The target was the flagellar protein FliT from Moritella.

Target sequence: MLDIKSLQQQIIILHAHFCRVVKASNENINVNEVVKLDHEVATLLSLLNLKPALKLQLQRELTALKSSHSKVLELCKQQQAHLAGVMANHTKNREGIMAYQELEI

Starting nanobody (VHH), numbered sequentially along the chain: QLQLVESGGGLVQAGGSMRLSCAASGFIFSGWMGWHRQAPGKQRELVAKIVLQITDYDDSVKGRFTISRDNTKNTVYLQMNSLKVEDTAVYYCAASKNPTSDRADYWGQGTQVTVSS

The predicted pose of the binder on its target:
């Protein structure tokens, strides 16, 4: 049943999930988990469009969710930029491995 | 593409319990999954559906049936308790990639549940 309590609980669950990702982000962000969570937020917001009056009643929870979601996406962008820099450096440094092909070894 | 595979049906005595499972393959979930049933001579009817962790039930099964979802898999379960003879039907797993759609886009093959008195 699509009621305010069910929606509120789902928002709280998703917010807590994003907060866990933020706390654990020092080494590896699980991209598949973030993609899944992003889809779940989109699903939740689609359900809220069926009952727009509930958006106002849940504004505090939605604001918190948006904030934690945005933090995770920013961390993903930082990790992606770091990985792209690492891959670019690796590409420049693979001249040695390509030399085997040129020498037919 | 998306395939739904039910399991768990069979014969059970009235008052008994049964658990159905439905696994979705080739599907990154962003919609709803659920169960419909069709008794002999009747139209197919919604039994339960779940979107995220939000559940909805037909009045005839509220308090007796529980739909749940394994968050690590695209798998849903229907726990059926206090079964009655009128619960006898073919149970179909159903899904839609659109979370607000009333119409199922995908159907399983169905599994027979027979409740004997």
């Amino acid at each position: 049943m699509l009621d305010i309590k069910s929606l509120q609980q789902q928002i709280i669950i998703l917010h807590a999930h994003f907060c866990r990702v933020v706390k654990a982000s020092n080494e590896n962000i699980n991209v598949n988990e973030v993609v899944k969570l992003d889809h779940e937020v989109a699903t939740l917001l689609s359900l809220l469009n069926l009952k727009p009056a509930l958006k106002l009643q849940l504004q505090r929870e939605l604001t918190a969710l948006k904030s934690s979601h945005s933090k995770v996406l920013e961390l993903c962008k930082q990790q992606q930029a770091h990985l792209a820099g690492v891959m670019a450096n690796h590409t420049k440094n693979r001249e040695g491995i390509m030399a085997y092909q040129e020498l037919e070894i | 593409q998306l395939q739904l595979v039910e399991s768990g049906g069979g014969l059970v005595q009235a008052g008994g319990s049964m658990r159905l499972s439905c696994a979705a393959s080739g599907f990154i979930f962003s919609g709803w999954m659920g169960w419909h049933r069709q008794a002999p001579g009747k139209q197919r009817e919604l039994v339960a559906k779940i979107v995220l962790q939000i559940t909805d039930y037909d009045d005839s099964v509220k308090g007796r049936f529980t739909i749940s979802r394994d968050n690590t898999k695209n798998t849903v379960y229907l726990q059926m308790n206090s079964l009655k003879v009128e619960d006898t039907a073919v149970y179909y797993c159903a899904a839609s990639k659109n979370p607000t759609s009333d119409r199922a886009d995908y159907w399983g093959q169905g599994t027979q549940v027979t409740v004997s008195s």

All structures described here, and all gains, losses and neutral effects, were computational estimates rather than measurements.

Trial 1 introduced I28Y and L52H into the starting binder, the first parent sequence. I28, in CDR1, had no stable contact with FliT, whereas L52, in CDR2, lay against target Q10, E40, T43 and L44. With these substitutions, the binder was expected to bind less tightly. The variant could not be placed reliably on the target. A polar imidazole may have suited this partly nonpolar site less well than leucine, although the two substitutions were not tested separately.

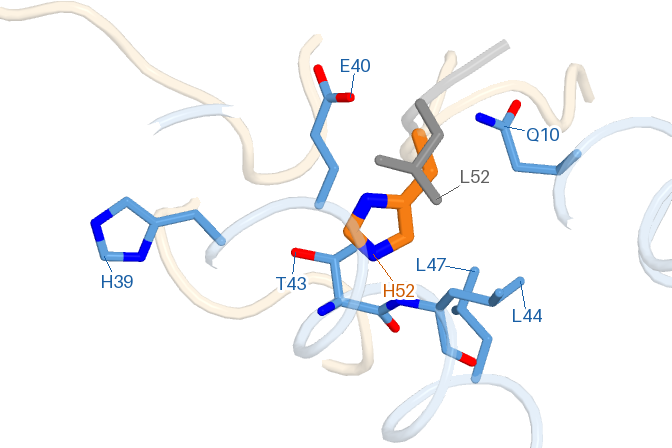
L52H overlaid on the parent pose, with the old side chain in gray, the new one in orange, and target Q10, H39, E40, T43, L44 and L47 in blue. The close-ups each come from a single predicted structure, whose polar contacts are dashed; some don't hold up in repeat predictions, and the text doesn't count them.

Trial 2 combined I28K, at the same noncontacting position, with T55L in CDR2, where the threonine backbone formed a hydrogen bond with the backbone of target M1. The computational call was worse than the parent sequence. No dependable binding geometry emerged. Because a main-chain bond does not require a particular side chain, the original contacts did not explain the decline.

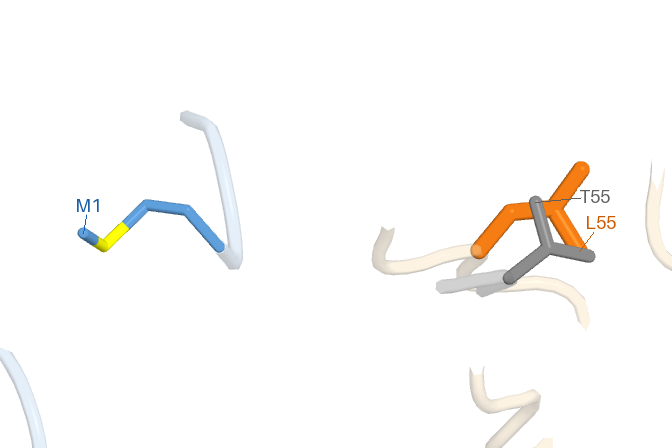
T55L, shown with target M1.

Trial 3 paired S30G in CDR1 with I54L in CDR2. Binder S30 had grazed target H39 and T43, and I54 had rested against target S6. Predicted binding after these substitutions was tentatively reduced. The arrangement of the complex was uncertain. Glycine may have loosened CDR1, or moving the side-chain branch at position 54 may have spoiled the fit.

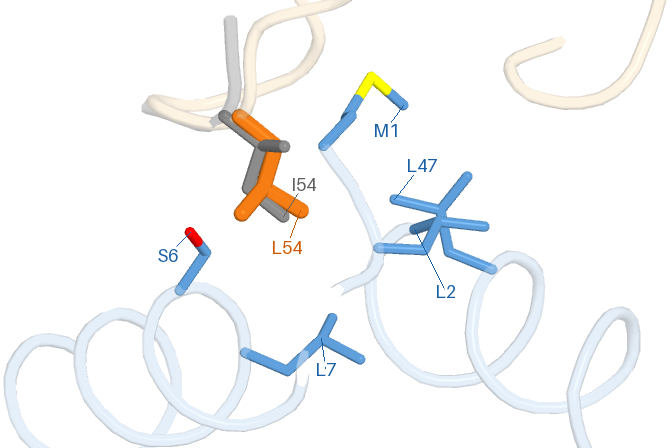
I54L, shown with target M1, L2, S6, L7 and L47.

Trial 4 made two CDR2 substitutions, L52R and T55W. The leucine had contacted target Q10, E40, T43 and L44, and the threonine had bonded through its backbone to target M1. With this pair, the binder was expected to bind more weakly. No reliable pose was obtained, so there was no evidence that arginine paired with target E40. Either of the larger side chains could have crowded the interface.

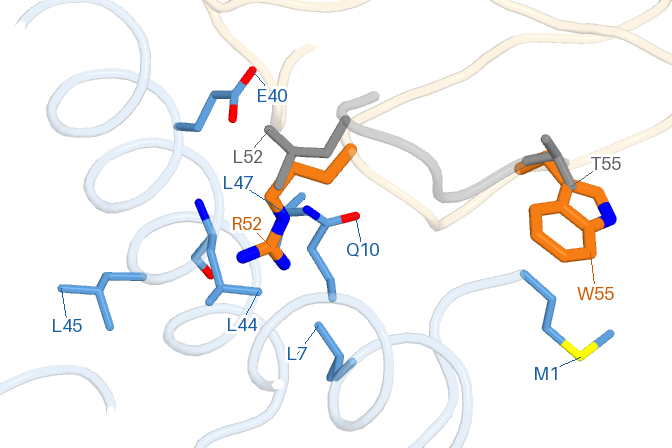
L52R and T55W overlaid on the parent pose, with target M1, L7, Q10, E40, L44 and L47.

Trial 5 introduced two glutamates, I54E and R103E. Binder I54 had touched target S6, while R103, in CDR3, had no persistent contact. The prediction for this pair was a worse design, and its contacts could not be assigned. Burying a carboxylate near the target's leucines would plausibly be costly, but the charge reversal in CDR3 may also have contributed.

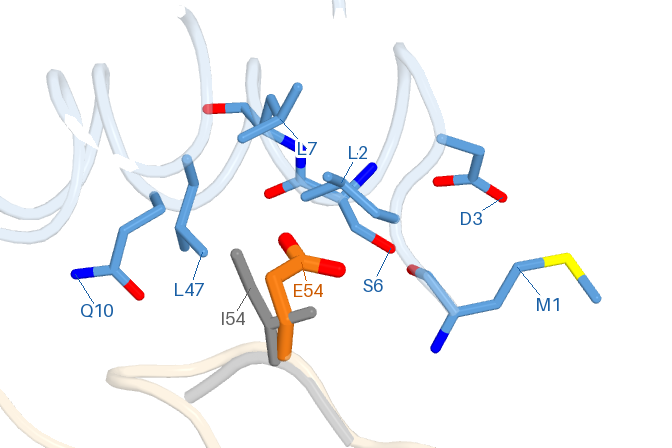
I54E overlaid on the parent pose, with target L2, D3, S6, L7, Q10 and L47.

Trial 6 tested V51L and I54A, both in CDR2, where the valine had leaned on target L47 and the isoleucine on target S6. Modelled binding after the two changes was provisionally reduced. The variant had no well-defined placement. Both positions stayed nonpolar, which suggested that side-chain size or shape mattered at one or both.

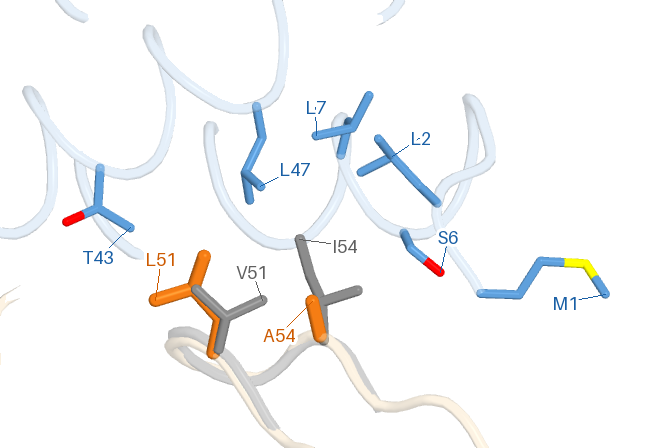
I54A and V51L overlaid on the parent pose, with target M1, L2, S6, L7, T43 and L47.

Trial 7 made the single CDR2 substitution D56I. The aspartate had made only glancing contact with target M1. With D56I, the binder was expected to bind more tightly. The isoleucine packed against M1, in the target's N-terminal loop. A hydrocarbon side chain probably complemented methionine better than a carboxylate, which prefers to remain hydrated. D56I was carried forward into the parent sequence.

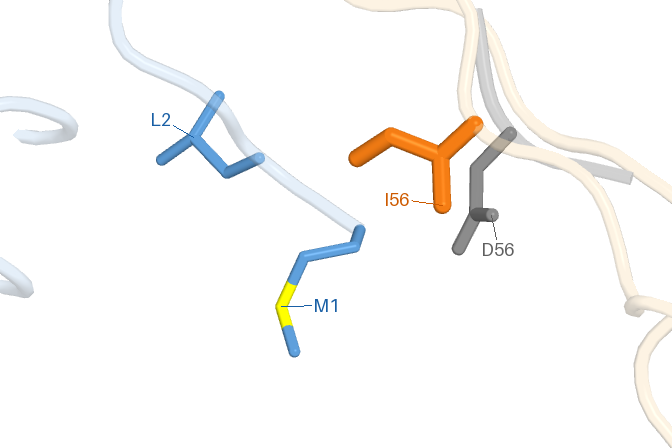
D56I, shown with target M1 and L2.

Trial 8 shortened two side chains through I56V and T100S. Binder I56 had contacted target M1, and T100, in CDR3, had lain against target S46, L47 and L50. The computed call was far worse than the new parent sequence. No trustworthy complex was obtained. Each substitution removed only one carbon, and the known contacts neither explained so large a loss nor assigned it to either position.

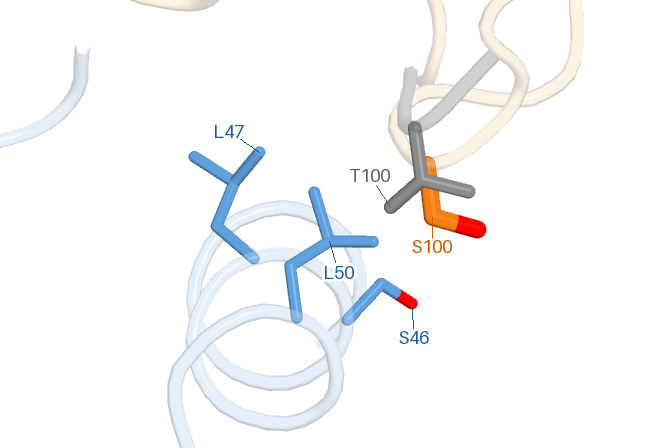
T100S, shown with target S46, L47 and L50.

Trial 9 combined V51F in CDR2 with P99H in CDR3. The valine had touched target L47 and the proline target T43, a helical turn apart. Predicted binding after these substitutions was sharply reduced, and the binding mode was unresolved. Phenylalanine may have been too large for the valine's site, or removing proline may have relaxed a useful CDR3 conformation.

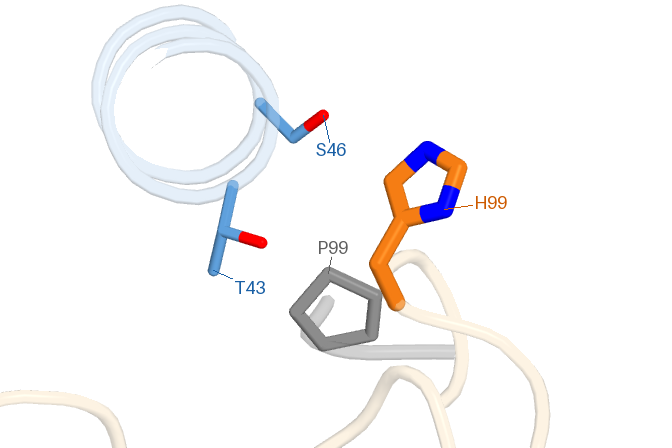
P99H overlaid on the parent pose, with target T43 and S46.

Trial 10 tested S30T alone, at a CDR1 serine that only brushed target T43. With S30T, the binder was expected to bind far less tightly. The variant could not be positioned with confidence. The added methyl group was apparently hard to accommodate in this particular CDR1 sequence, but the serine's marginal contact did not reveal why.

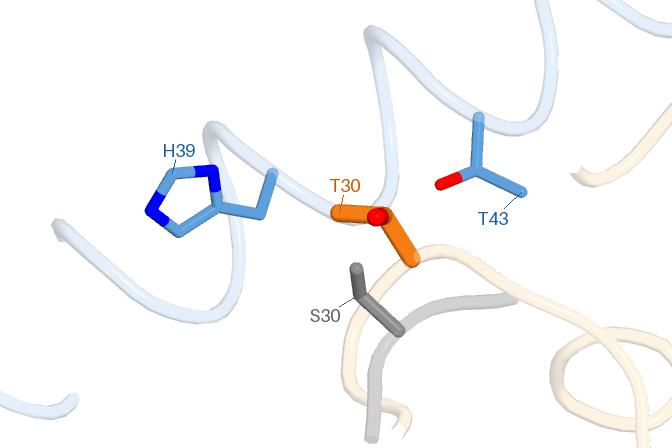
S30T overlaid on the parent pose, with target H39 and T43.

Trial 11 tested I54L alone. In the current parent sequence, I54 sat against target L2, S6 and Q10. The computational verdict was far worse, and no credible pose was found. Since leucine and isoleucine are isomers of similar hydrophobicity, the result pointed to shape, with the β-branch of isoleucine perhaps fitting the target or supporting the CDR2 backbone.

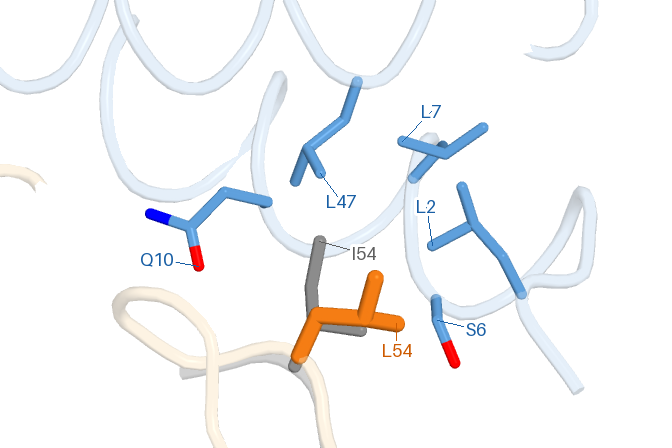
I54L overlaid on the parent pose, with target L2, S6, L7, Q10 and L47.

Trial 12 paired S30N with T100S. Binder S30 had lightly touched target T43, and T100 had contacted target S46, L47 and L50. Predicted binding after the pair was essentially unchanged, and the parent sequence was retained. N30 formed a hydrogen bond to target T43, as did S100 to target S46. In CDR2, I54 exchanged target S6 for L44 and L47, L52 lost target L44, and T55 gained a main-chain bond with target D3. The new bonds may have offset lost packing. T100S, also present in trial 8, was thus tolerable in some settings.

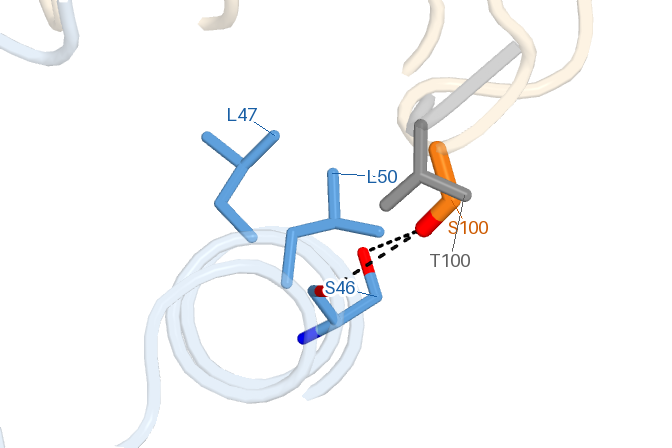
T100S, shown with target S46, L47 and L50.

Trial 13 combined F29R with I56V. F29, in CDR1, had no lasting target contact, and I56 had rested on target M1. With these substitutions, the binder was expected to bind more tightly, and both entered the parent sequence. R29 grazed target H39, while V56 contacted target M1 and L2. The shifts at binder L52, I54 and T55 seen in trial 12 recurred, so they were unlikely to explain the gain alone. Arginine may have suited the polar edge of the site better than phenylalanine, although this trial did not isolate it.

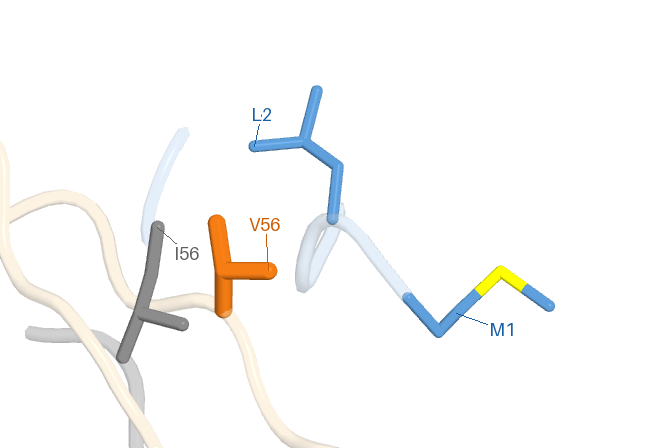
I56V, shown with target M1 and L2.

Trial 14 introduced R29K and L52F. The arginine had skimmed target H39, and the leucine had packed against target Q10, E40 and T43. The computed call was far worse, with no dependable model of the interface. Lysine preserved the positive charge, and every variant replacing L52 had fared poorly, so a misfitting aromatic ring was a plausible cause. Loss of the guanidinium group could not be excluded.

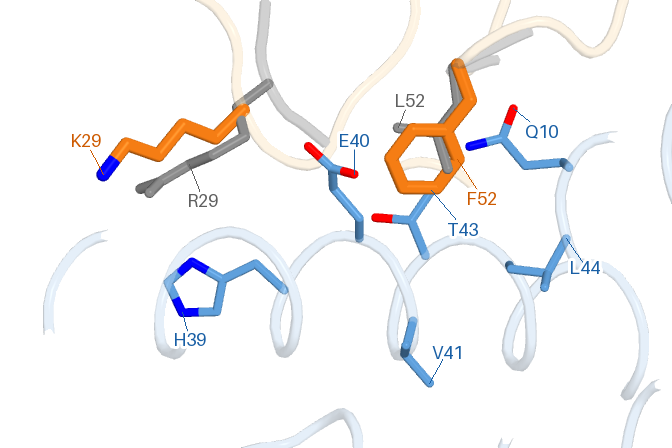
L52F and R29K, shown with target Q10, H39, E40, V41, T43 and L44.

Trial 15 made the single substitution I54N. Binder I54 by then lay among target L7, Q10, L44 and L47. Modelled binding after I54N was greatly reduced, and the new contacts could not be established. An amide among these leucines would probably give up hydrogen bonds to water without replacing the nonpolar packing of isoleucine.

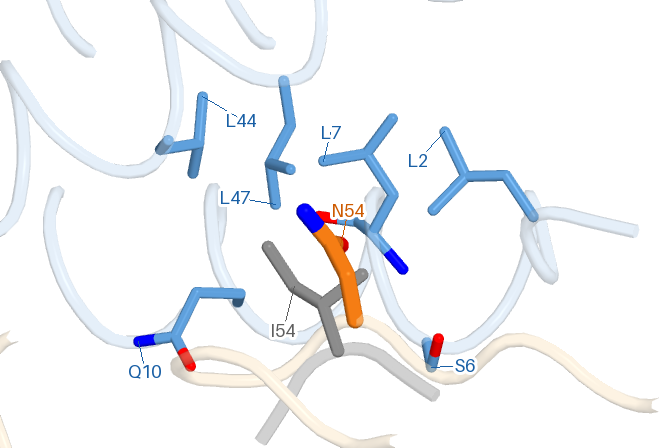
I54N overlaid on the parent pose, with target L2, S6, L7, Q10, L44 and L47.

Trial 16 enlarged two side chains through S30Q and I54W. In this parent sequence, S30 was hydrogen-bonded to target T43, and I54 occupied the site formed by target L7, Q10, L44 and L47. With both substitutions, the binder was expected to bind much more weakly. Its orientation on FliT was indeterminate. The indole probably exceeded the available space, and the longer glutamine may also have lost the bond to T43.

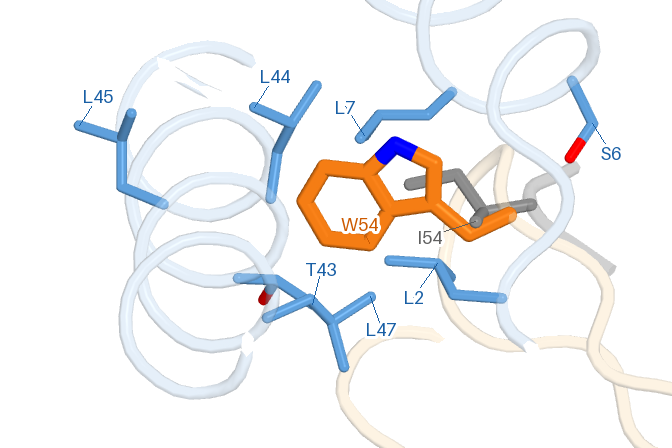
I54W overlaid on the parent pose, with target L2, S6, L7, T43, L44 and L47.

Trial 17 tested Q53L in CDR2, where the glutamine had formed a backbone hydrogen bond to target Q10. The prediction was a far worse design, for which no convincing pose emerged. Leucine could in principle make the same bond, so the contact did not account for the result. An effect on the loop conformation between binder L52 and I54 was one possibility.

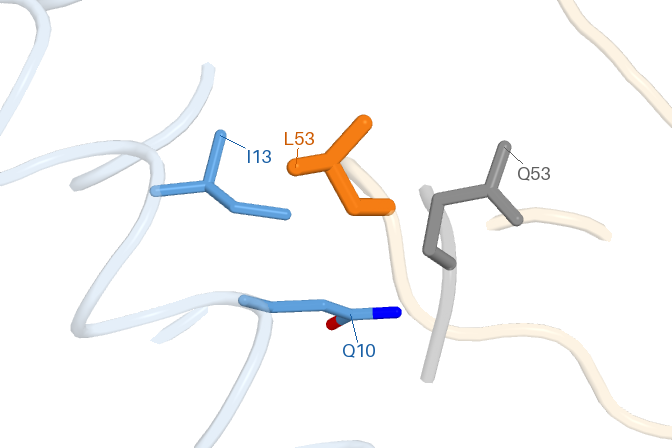
Q53L, shown with target Q10 and I13.

Trial 18 introduced K97R at a CDR3 lysine with no sustained target contact. Predicted binding after K97R was about the same, and the substitution was not kept. Arginine likewise did not engage FliT, and conserving the charge outside the contact surface presumably disturbed little.

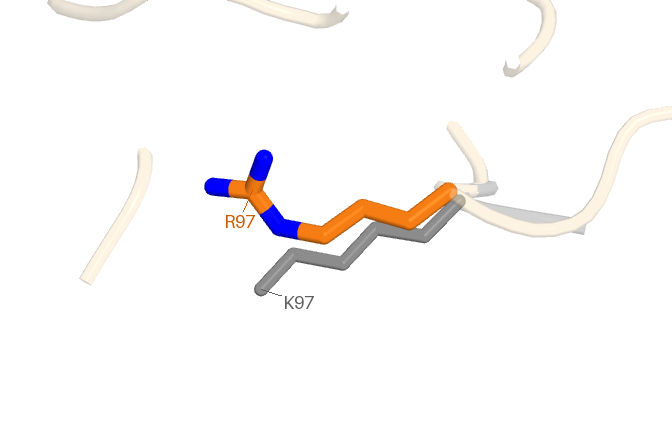
K97R, with no target residue near enough to be drawn.

Trial 19 combined S30T with V56I. The serine had hydrogen-bonded to target T43, and the valine had touched target M1 and L2. With this pair, the binder was expected to bind more tightly, and both substitutions were kept. T30 packed against target H39 and T43, and I56 against target L2. Binder I54 also reached target L2, framework K62 met target M1, and R29 approached the like-charged target K36. Broader packing may have outweighed that repulsion. This variant differed from that of trial 10 only by F29R, suggesting that the value of T30 depended on its neighbor.

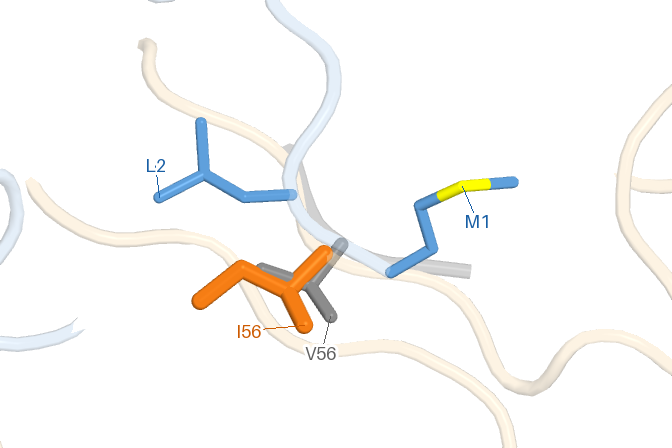
V56I, shown with target M1 and L2.

The best design overall came from trial 19 and carried F29R, S30T and D56I relative to the start. It was predicted to be far better than the starting binder, and its interface was modelled with moderate confidence.

Final sequence: QLQLVESGGGLVQAGGSMRLSCAASGFIRTGWMGWHRQAPGKQRELVAKIVLQITIYDDSVKGRFTISRDNTKNTVYLQMNSLKVEDTAVYYCAASKNPTSDRADYWGQGTQVTVSS

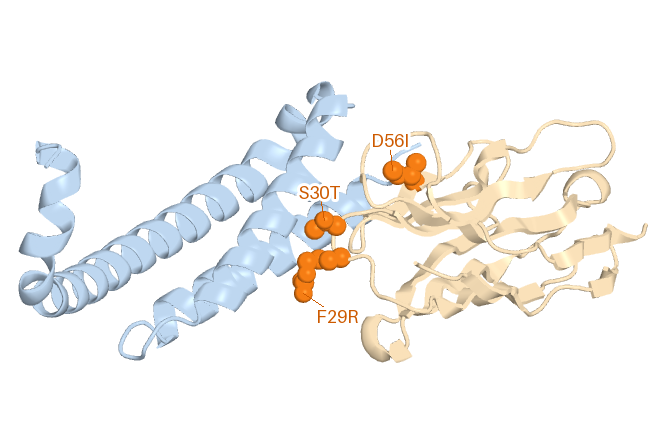
The final complex, with the target in pale blue, the binder in pale orange, and side chains that differ from the start as orange spheres.

Overall, the predictions favored a binder whose CDR2 fitted aliphatic side chains closely against the leucine-rich helical surface of FliT. Binder I54 was central, contacting target L2, L7, Q10, L44 and L47, with V51 on target L47 and L52 on target Q10, E40 and T43. Glutamine was preferred to leucine at position 53. The target's N-terminal loop was held by main-chain hydrogen bonds, from binder T55 to D3 and from binder Y57 to M1, and favored a branched nonpolar residue over aspartate at binder position 56.

In CDR1, the predictions favored R29, which in the final model formed a salt bridge with target E40 despite lying against target K36, and favored T30 only alongside that arginine. In CDR3, P99 and T100 covered target T43, S46 and L50. The predictions argued against every tested replacement of I54, even leucine, and, on the weaker evidence of paired substitutions, against larger or more polar side chains at positions 51, 52, 55 and 99.